# Editing a nanobody against RimP

The target is ribosome maturation factor RimP from *Borrelia recurrentis*.

Target sequence: MVKISDNSEIYDLIKDVTYLLGISIIEINTFRKRDEFKIQIVLYKSDNFSVDMLCDLHKMILLKLEAVLKYNVSLEISTPGINRKIKSDREFKIFEGKKIKLMLNNDFEEGFILRAERDGFIFKTEYKKVKILYSNVKKAKLS

Starting nanobody, numbered sequentially: QVQLQESGGGLVQPGGSLRLSCAASGFTFSDYPMSWVRQAPGEGREWVSRIRSGDDKTYYADSVKGRFTIARDNVKNTLYLLMDSLKSDDTAVYYCARHDITPSNLRLSLYWGQGTQVTVSS

Co-folded model of the target and the binder:
Amino acid sequence: MVKISDNSEIYDLIKDVTYLLGISIIEINTFRKRDEFKIQIVLYKSDNFSVDMLCDLHKMILLKLEAVLKYNVSLEISTPGINRKIKSDREFKIFEGKKIKLMLNNDFEEGFILRAERDGFIFKTEYKKVKILYSNVKKAKLS
Amino acid sequence: QVQLQESGGGLVQPGGSLRLSCAASGFTFSDYPMSWVRQAPGEGREWVSRIRSGDDKTYYADSVKGRFTIARDNVKNTLYLLMDSLKSDDTAVYYCARHDITPSNLRLSLYWGQGTQVTVSS
């Protein structure tokens, strides 16, 4: 069945392309329609994408997917937008070096993910450098 | 309403030539990268060529390089594919596609035309 195994299979199919280019796969979302399979992939590269790179990536990923899946695929790729909510602990590692808005209690504070560790990350602001446990994060967003 | 309408397909002998056209309307044609993509019967889609917006730099799949030429006319809002030295392997439905790129998060997807049939047969 396409839905359950396809996200893992989709990841495995494209990870070699993205890995060699220094690109992280943030999300894969799949949707079934009558005559087509819609796939949305959020990609991240720390030194930014050009439009030309996105076009090349879209082509390479689309061709790989259609060669294996045997369906017409509606492929959409994108990058994380501003204010993207960080959805998992893994994403703190991926976004090392990025500026975030962090909520621990009811206060938002801006700072950088200096280094991600297994149970938390080092959060740097103008005034402090402190380890934040992932379990204490109420909300975090890219900024 | 965005529309892409391909034309110029047909039956041609090996070694022959065709020019495909894709008439575009409903958007600012010169702002978008455009591609030709083909699909042979029972096959997956195969990218053929792309032309950039702005500087009109062109890219070709190895299978067509030196034989096919992509071009655009921003006055007529028309994308072309000039095909020379046609082979039976070039038999396919040819689609023009607009690269839809949004500014906020560089979201990219394709908007497809209806397709035009090219048949290379003796």

All structures and binding effects here are computed, not measured.

## L110S

The nanobody's Leu110, in its CDR3 loop, rests against target His58. What happens with serine there? Computed binding drops sharply, and no reliable pose emerges. Serine is probably too small and polar to cover the histidine ring. The starting design remains the parent sequence, which is replaced only when a mutant outranks it.

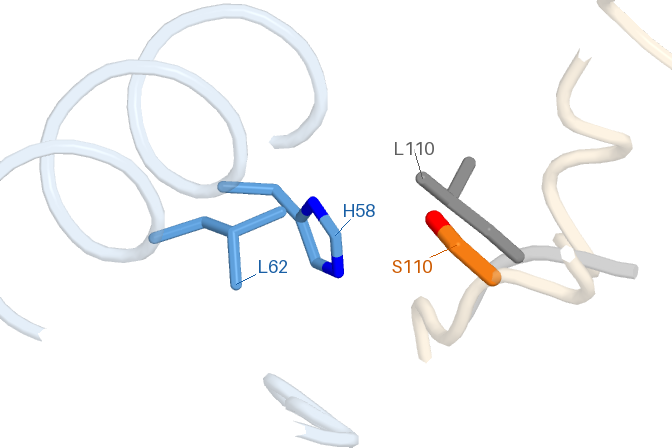
L110S near target His58 and Leu62, with the old side chain gray, the new one orange and target residues blue. Here and below, any dashes link polar atoms that lie close in one sampled model; the text counts only contacts that most of the models share.

## L106Y

How does tyrosine fare in place of CDR3 Leu106, which touches target Leu54? The mutant ranks worse, and its placement is uncertain. A larger, polar-tipped ring may fit this hydrophobic spot poorly.

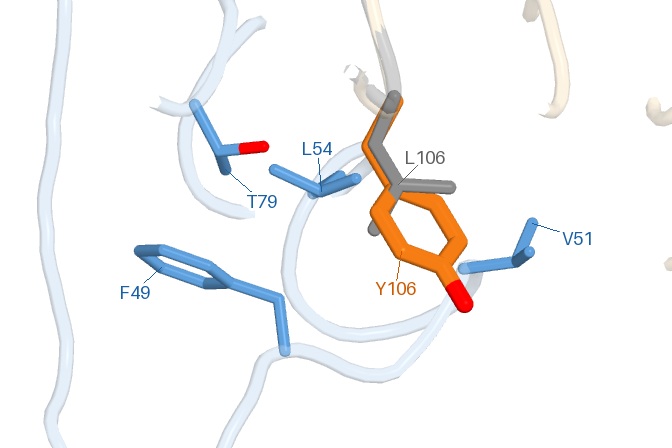
L106Y with target Phe49, Val51, Leu54 and Thr79.

## R107H and L108S

CDR3 Arg107 lies against target Glu76 and Ser78, forming a salt bridge with the glutamate. Its neighbor Leu108 contacts target Leu54, Cys55 and His58 and makes a backbone hydrogen bond with Ile77. What if they become histidine and serine? The pair is expected to reduce affinity greatly, and gives no dependable pose. Lost charge pairing, lost hydrophobic packing or both could be responsible.

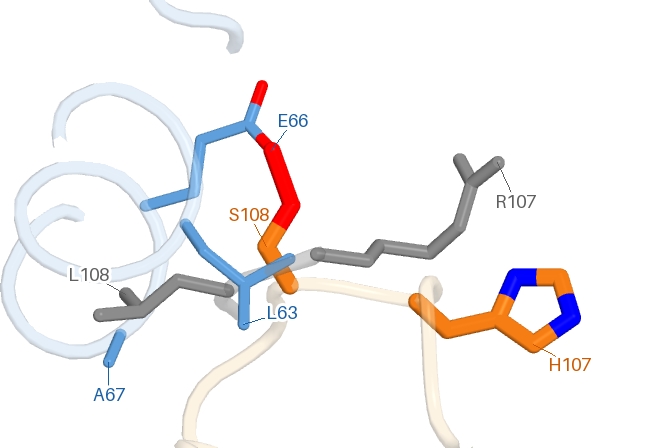
R107H and L108S with target Leu63, Glu66 and Ala67, the old binder overlaid on the new pose.

## N105F

CDR3 Asn105 hydrogen-bonds through its backbone to target Thr79. What does phenylalanine do here? It ranks far worse, leaving the binding mode unresolved. Backbone bonds alone do not explain this, though asparagine may favor a loop shape that positions them.

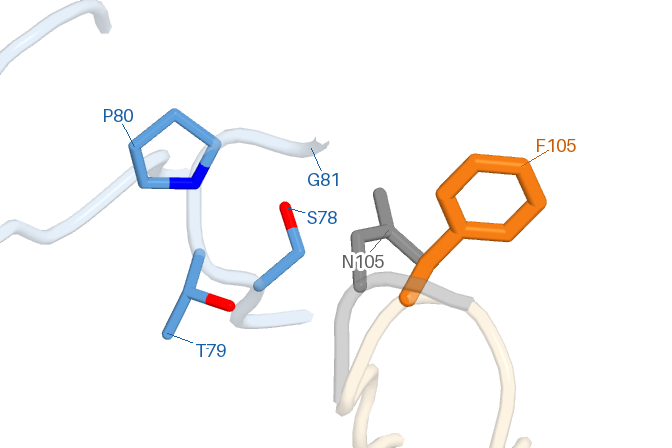
N105F beside target Ser78, Thr79, Pro80 and Gly81.

## S104P and L108K

In CDR3, Ser104 has no steady partner, while Leu108 sits against target Leu54, Cys55 and His58. How do proline and lysine compare? Computed binding goes down steeply, with no convincing complex. Lysine may bury a charge and proline may strain the loop, but their effects cannot be separated.

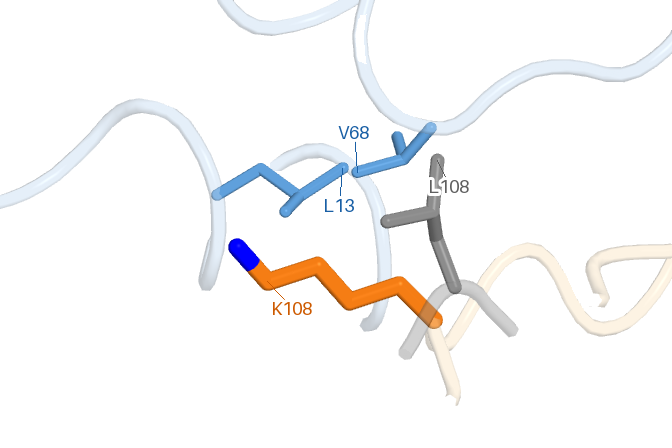
L108K with target Leu13 and Val68, the old binder overlaid on the new pose.

## R50N

Arg50, in CDR2, forms salt bridges with target Asp52 and Asp56 and touches Cys55. What follows from swapping in asparagine? A large loss of affinity is expected, and the pose is uncertain. A short, neutral side chain presumably cannot engage both acids.

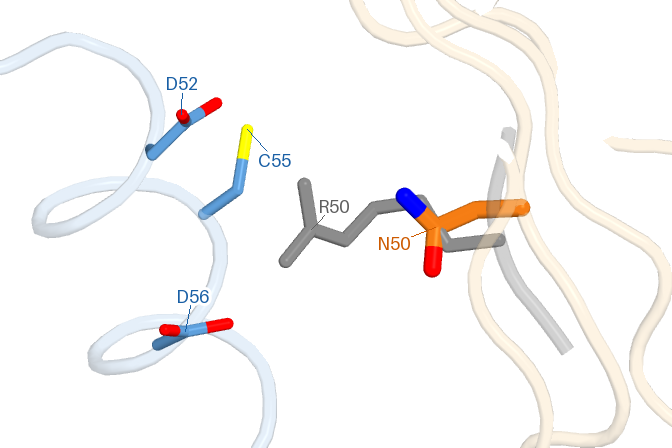
R50N with target Asp52, Cys55 and Asp56.

## N105W

What about tryptophan for CDR3 Asn105, the backbone partner of target Thr79? This mutant ranks far worse and cannot be placed reliably. As with phenylalanine, a bulky ring may disturb the loop's shape.

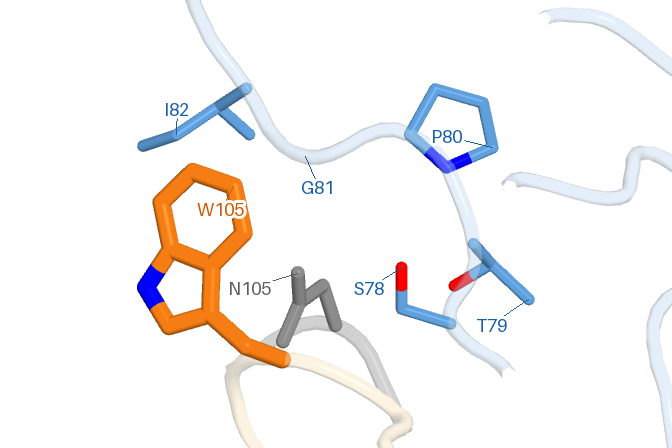
N105W beside target residues Ser78 through Ile82.

## S109N

CDR3 Ser109 lies against Glu76 on a target strand. Does changing it to asparagine matter? Computed binding falls a long way, and no trustworthy pose remains. Both side chains are polar, so limited room is a plausible cause.

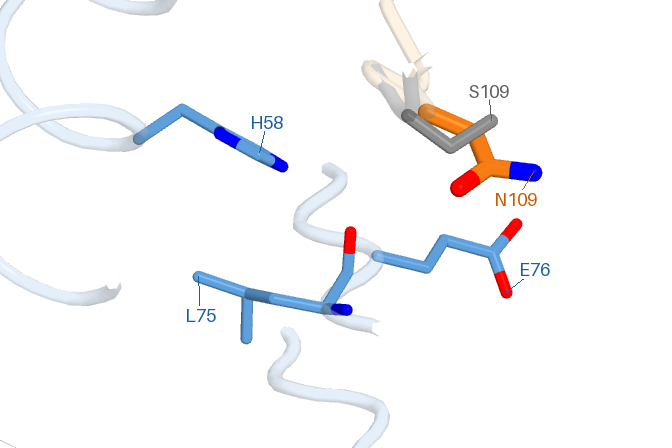
S109N with target His58, Leu75 and Glu76.

## I101M

CDR3 Ile101 only grazes target Val51 and Cys55. How does methionine do? The edit is expected to reduce affinity strongly, with no settled pose. Such faint contacts do not explain the loss; branched isoleucine might help brace the loop.

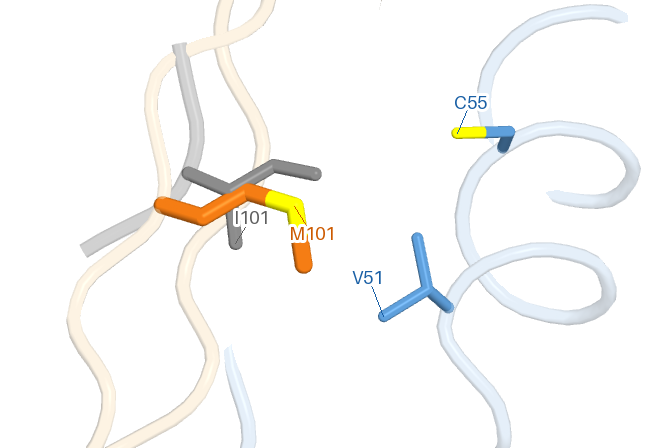
I101M near target Val51 and Cys55.

## R50K

CDR2 Arg50 pairs with target Asp52 and Asp56. What if lysine supplies the positive charge? The mutant ranks far worse and lacks a reliable pose. Charge alone seems insufficient, perhaps because arginine's broad guanidinium group can bond in more directions across the two acids.

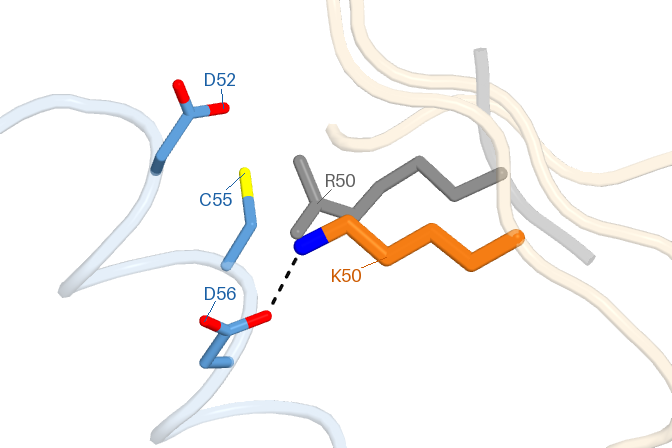
R50K with target Asp52, Cys55 and Asp56.

## L108Y

CDR3 Leu108 nestles against Leu54, Cys55 and His58 on a target helix. What does tyrosine make of this site? Computed binding goes down.

Tyr108 keeps the backbone bond to target Ile77 and contacts Cys55, His58 and Ile77, but not Leu54. Framework Arg45 gains a backbone hydrogen bond to target Glu66, while binder Arg50 loses target Asp56 and binder His99 loses Cys55. The larger ring probably shifts how the nanobody sits.

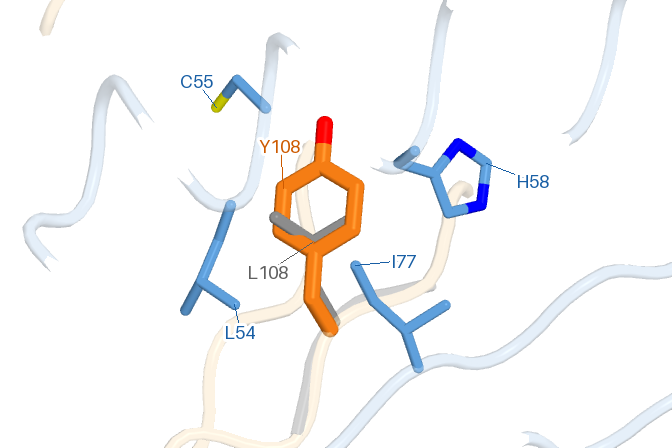
L108Y among target Leu54, Cys55, His58 and Ile77.

## L108Q

And if glutamine replaces CDR3 Leu108 against that same helix? Affinity is expected to fall greatly, and no clear pose is found. Glutamine is close to leucine in size, which suggests that the site needs hydrophobic character.

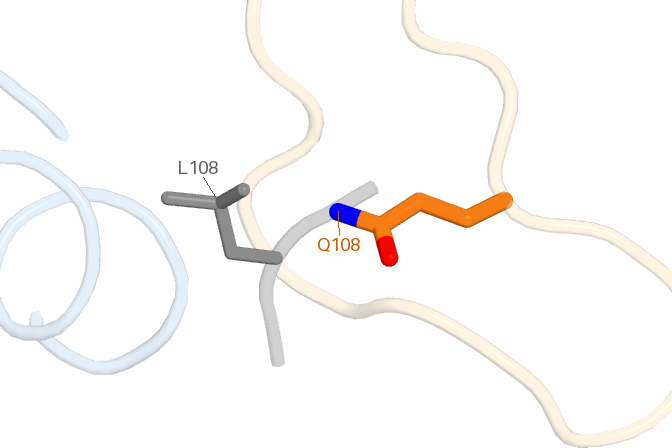
L108Q, the old binder overlaid on the new pose, with no target residue within drawing range.

## N105H

How does histidine serve in place of CDR3 Asn105, whose backbone bonds to target Thr79? It ranks worse, again with uncertain placement. The penalty is milder than for phenylalanine or tryptophan, consistent with a preference for something small and polar.

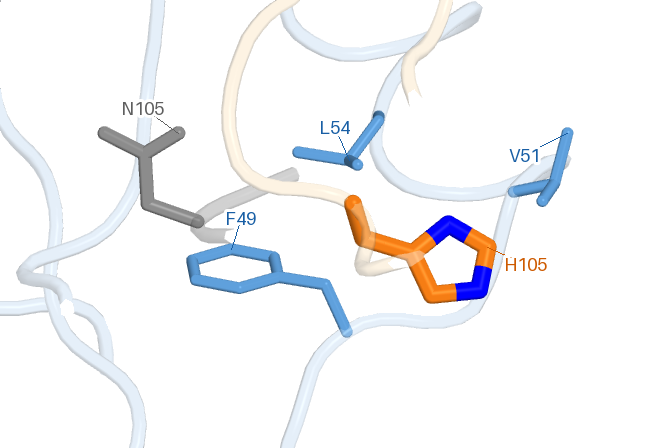
N105H with target Phe49, Val51 and Leu54, the old binder overlaid on the new pose.

## P103G

CDR3 Pro103 makes no lasting contact with the target. What comes of turning it into glycine? Computed binding goes up sharply, and this mutant becomes the parent sequence.

Gly103 has no steady partner either, but binder Leu106 now also rests on target Thr79. Proline restricts the backbone and glycine frees it, so the loop can probably settle more comfortably against the target.

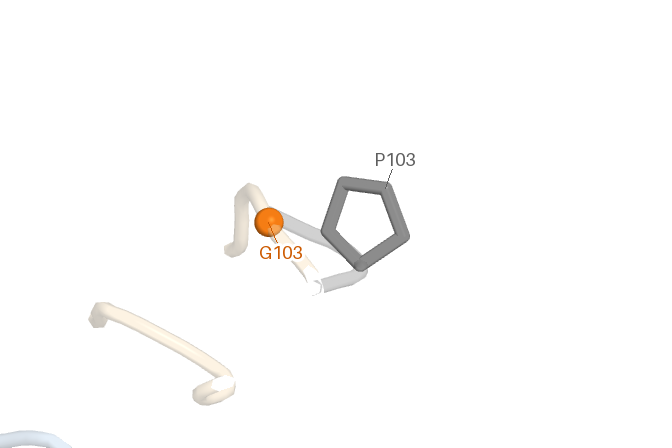
P103G, with no target residue within drawing range.

## R50K and L108Y

Binder Arg50 bridges target Asp52 and Asp56, and binder Leu108 contacts Leu54, Cys55 and His58. How do lysine and tyrosine fare together, with Gly103 in place? They rank worse than the parent sequence.

Lys50 merely brushes target Asp52 and Cys55, and Tyr108 again trades Leu54 for packing against Ile77. Binder Arg52 and Tyr59 lose their bonds to target Asp52, and binder His99 leaves Cys55. The weakened network around the acids likely contributes.

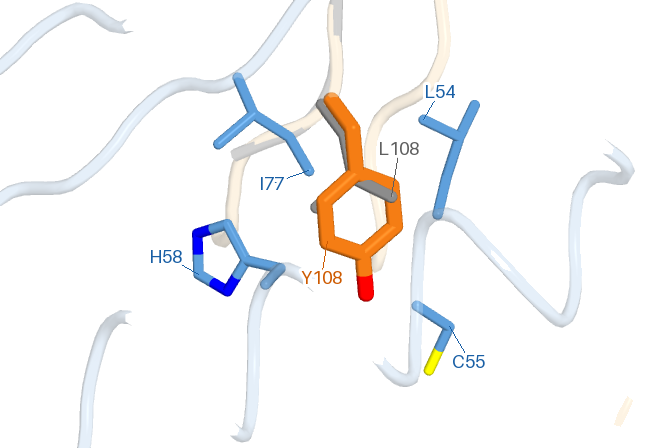
L108Y with target Leu54, Cys55, His58 and Ile77.

## P33R and Y59K

CDR1 Pro33 lightly touches target Val51 and Cys55, while CDR2 Tyr59 leans on and hydrogen-bonds to target Asp52. What do two added positive charges do? They are expected to enhance affinity slightly, and both join the parent sequence.

Arg33 forms a salt bridge with target Asp52 and contacts Cys55, and Lys59 pairs with Asp56. Binder Arg50, however, gives up Cys55 and Asp56. The new contacts partly replace old ones, which may explain the small gain; neither edit can be credited alone.

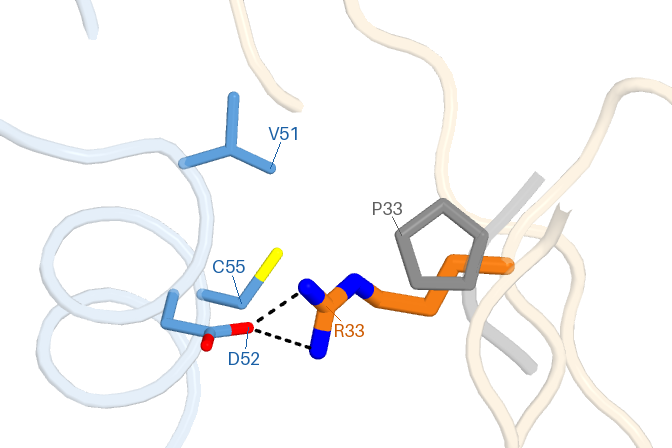
P33R with target Val51, Asp52 and Cys55.

## R33I and L108K

CDR1 Arg33 now engages target Asp52 and Cys55, and CDR3 Leu108 still meets Leu54, Cys55 and His58. What happens with isoleucine and lysine, respectively? Computed binding plunges, and no credible pose remains. Lysine is a suspect, given how other polar replacements for Leu108 fare, but this mutant does not isolate it.

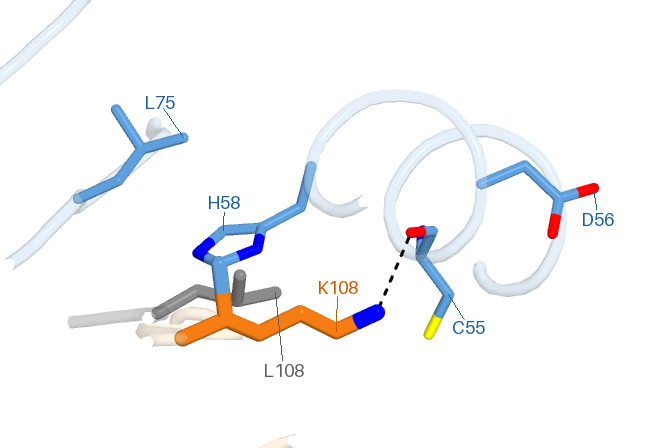
L108K with target Cys55, Asp56, His58 and Leu75, the old binder overlaid on the new pose.

## R33I

What if the only edit puts isoleucine in place of binder Arg33, the partner of target Asp52 and Cys55? The mutant ranks better and becomes the parent sequence.

Ile33 just skims target Val51 and Cys55, but binder Arg50 regains Cys55 and Asp56, despite lying near the like charge of target Lys59. Removing a competing arginine probably lets Arg50 resume its role. This also points to L108K as the cause of the preceding loss.

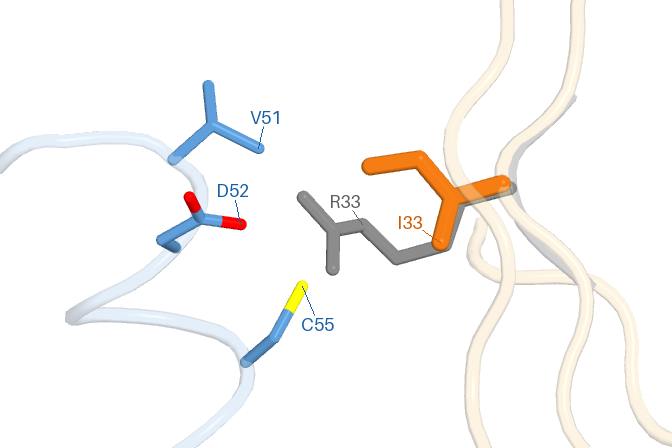
R33I with target Val51, Asp52 and Cys55.

## L106F and L108H

In CDR3, Leu106 contacts target Leu54 and Thr79, and Leu108 contacts Leu54, Cys55, His58 and Ile77. How do two rings compare? They are expected to reduce affinity, so neither is kept.

Phe106 loses target Thr79, and His108 loses its packing against Leu54 and Ile77 while keeping the backbone bond. Flat rings seem to match this surface less well than leucine, though each edit's share is unknown.

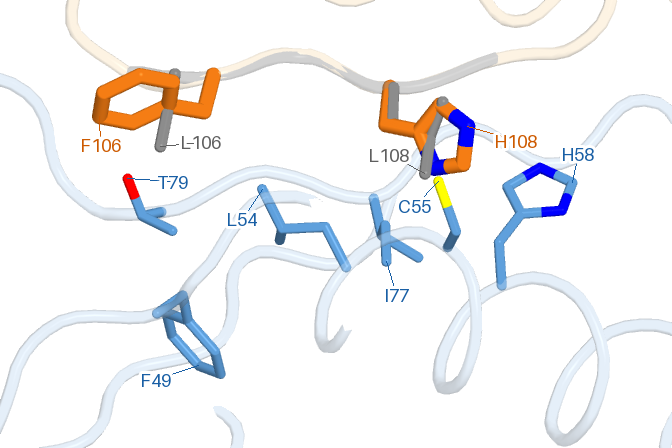
L106F and L108H with target Phe49, Leu54, Cys55, His58, Ile77 and Thr79.

## The design with P33I, Y59K and P103G

The best design carries these three edits and ranks far better than the start, with a confidently predicted interface.

Final sequence: QVQLQESGGGLVQPGGSLRLSCAASGFTFSDYIMSWVRQAPGEGREWVSRIRSGDDKTKYADSVKGRFTIARDNVKNTLYLLMDSLKSDDTAVYYCARHDITGSNLRLSLYWGQGTQVTVSS

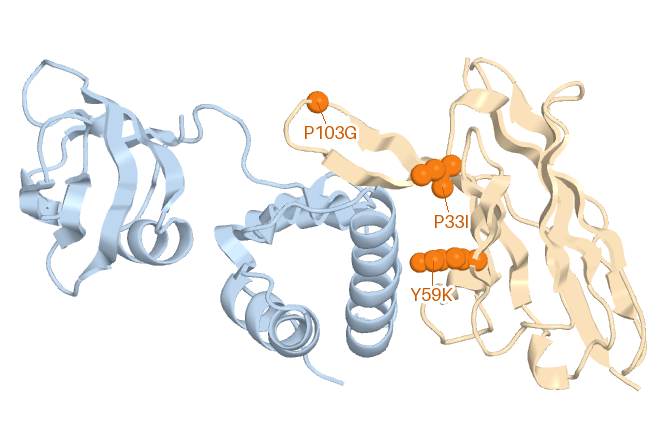
The final complex, with the target pale blue, the binder pale orange and side chains that differ from the start as orange spheres.

## What RimP wants from a binder

The predictions favor a CDR3 that pairs its backbone with target Ile77 and Thr79 while laying Leu106, Leu108 and Leu110 against the helix bearing Leu54, Cys55 and His58. Every mutant replacing these leucines with a polar, charged or aromatic residue ranks worse. Loop shape appears to matter too: the models prefer flexible Gly103, branched Ile101, and compact Asn105 and Ser109, where added bulk is best avoided.

At target Asp52 and Asp56, the predictions favor arginine over lysine or asparagine at binder position 50, supported by binder Arg52 and Lys59, although Lys59 is never tested alone. Further positive charge need not help: at binder position 33, isoleucine ranks above an arginine that seems to compete with Arg50.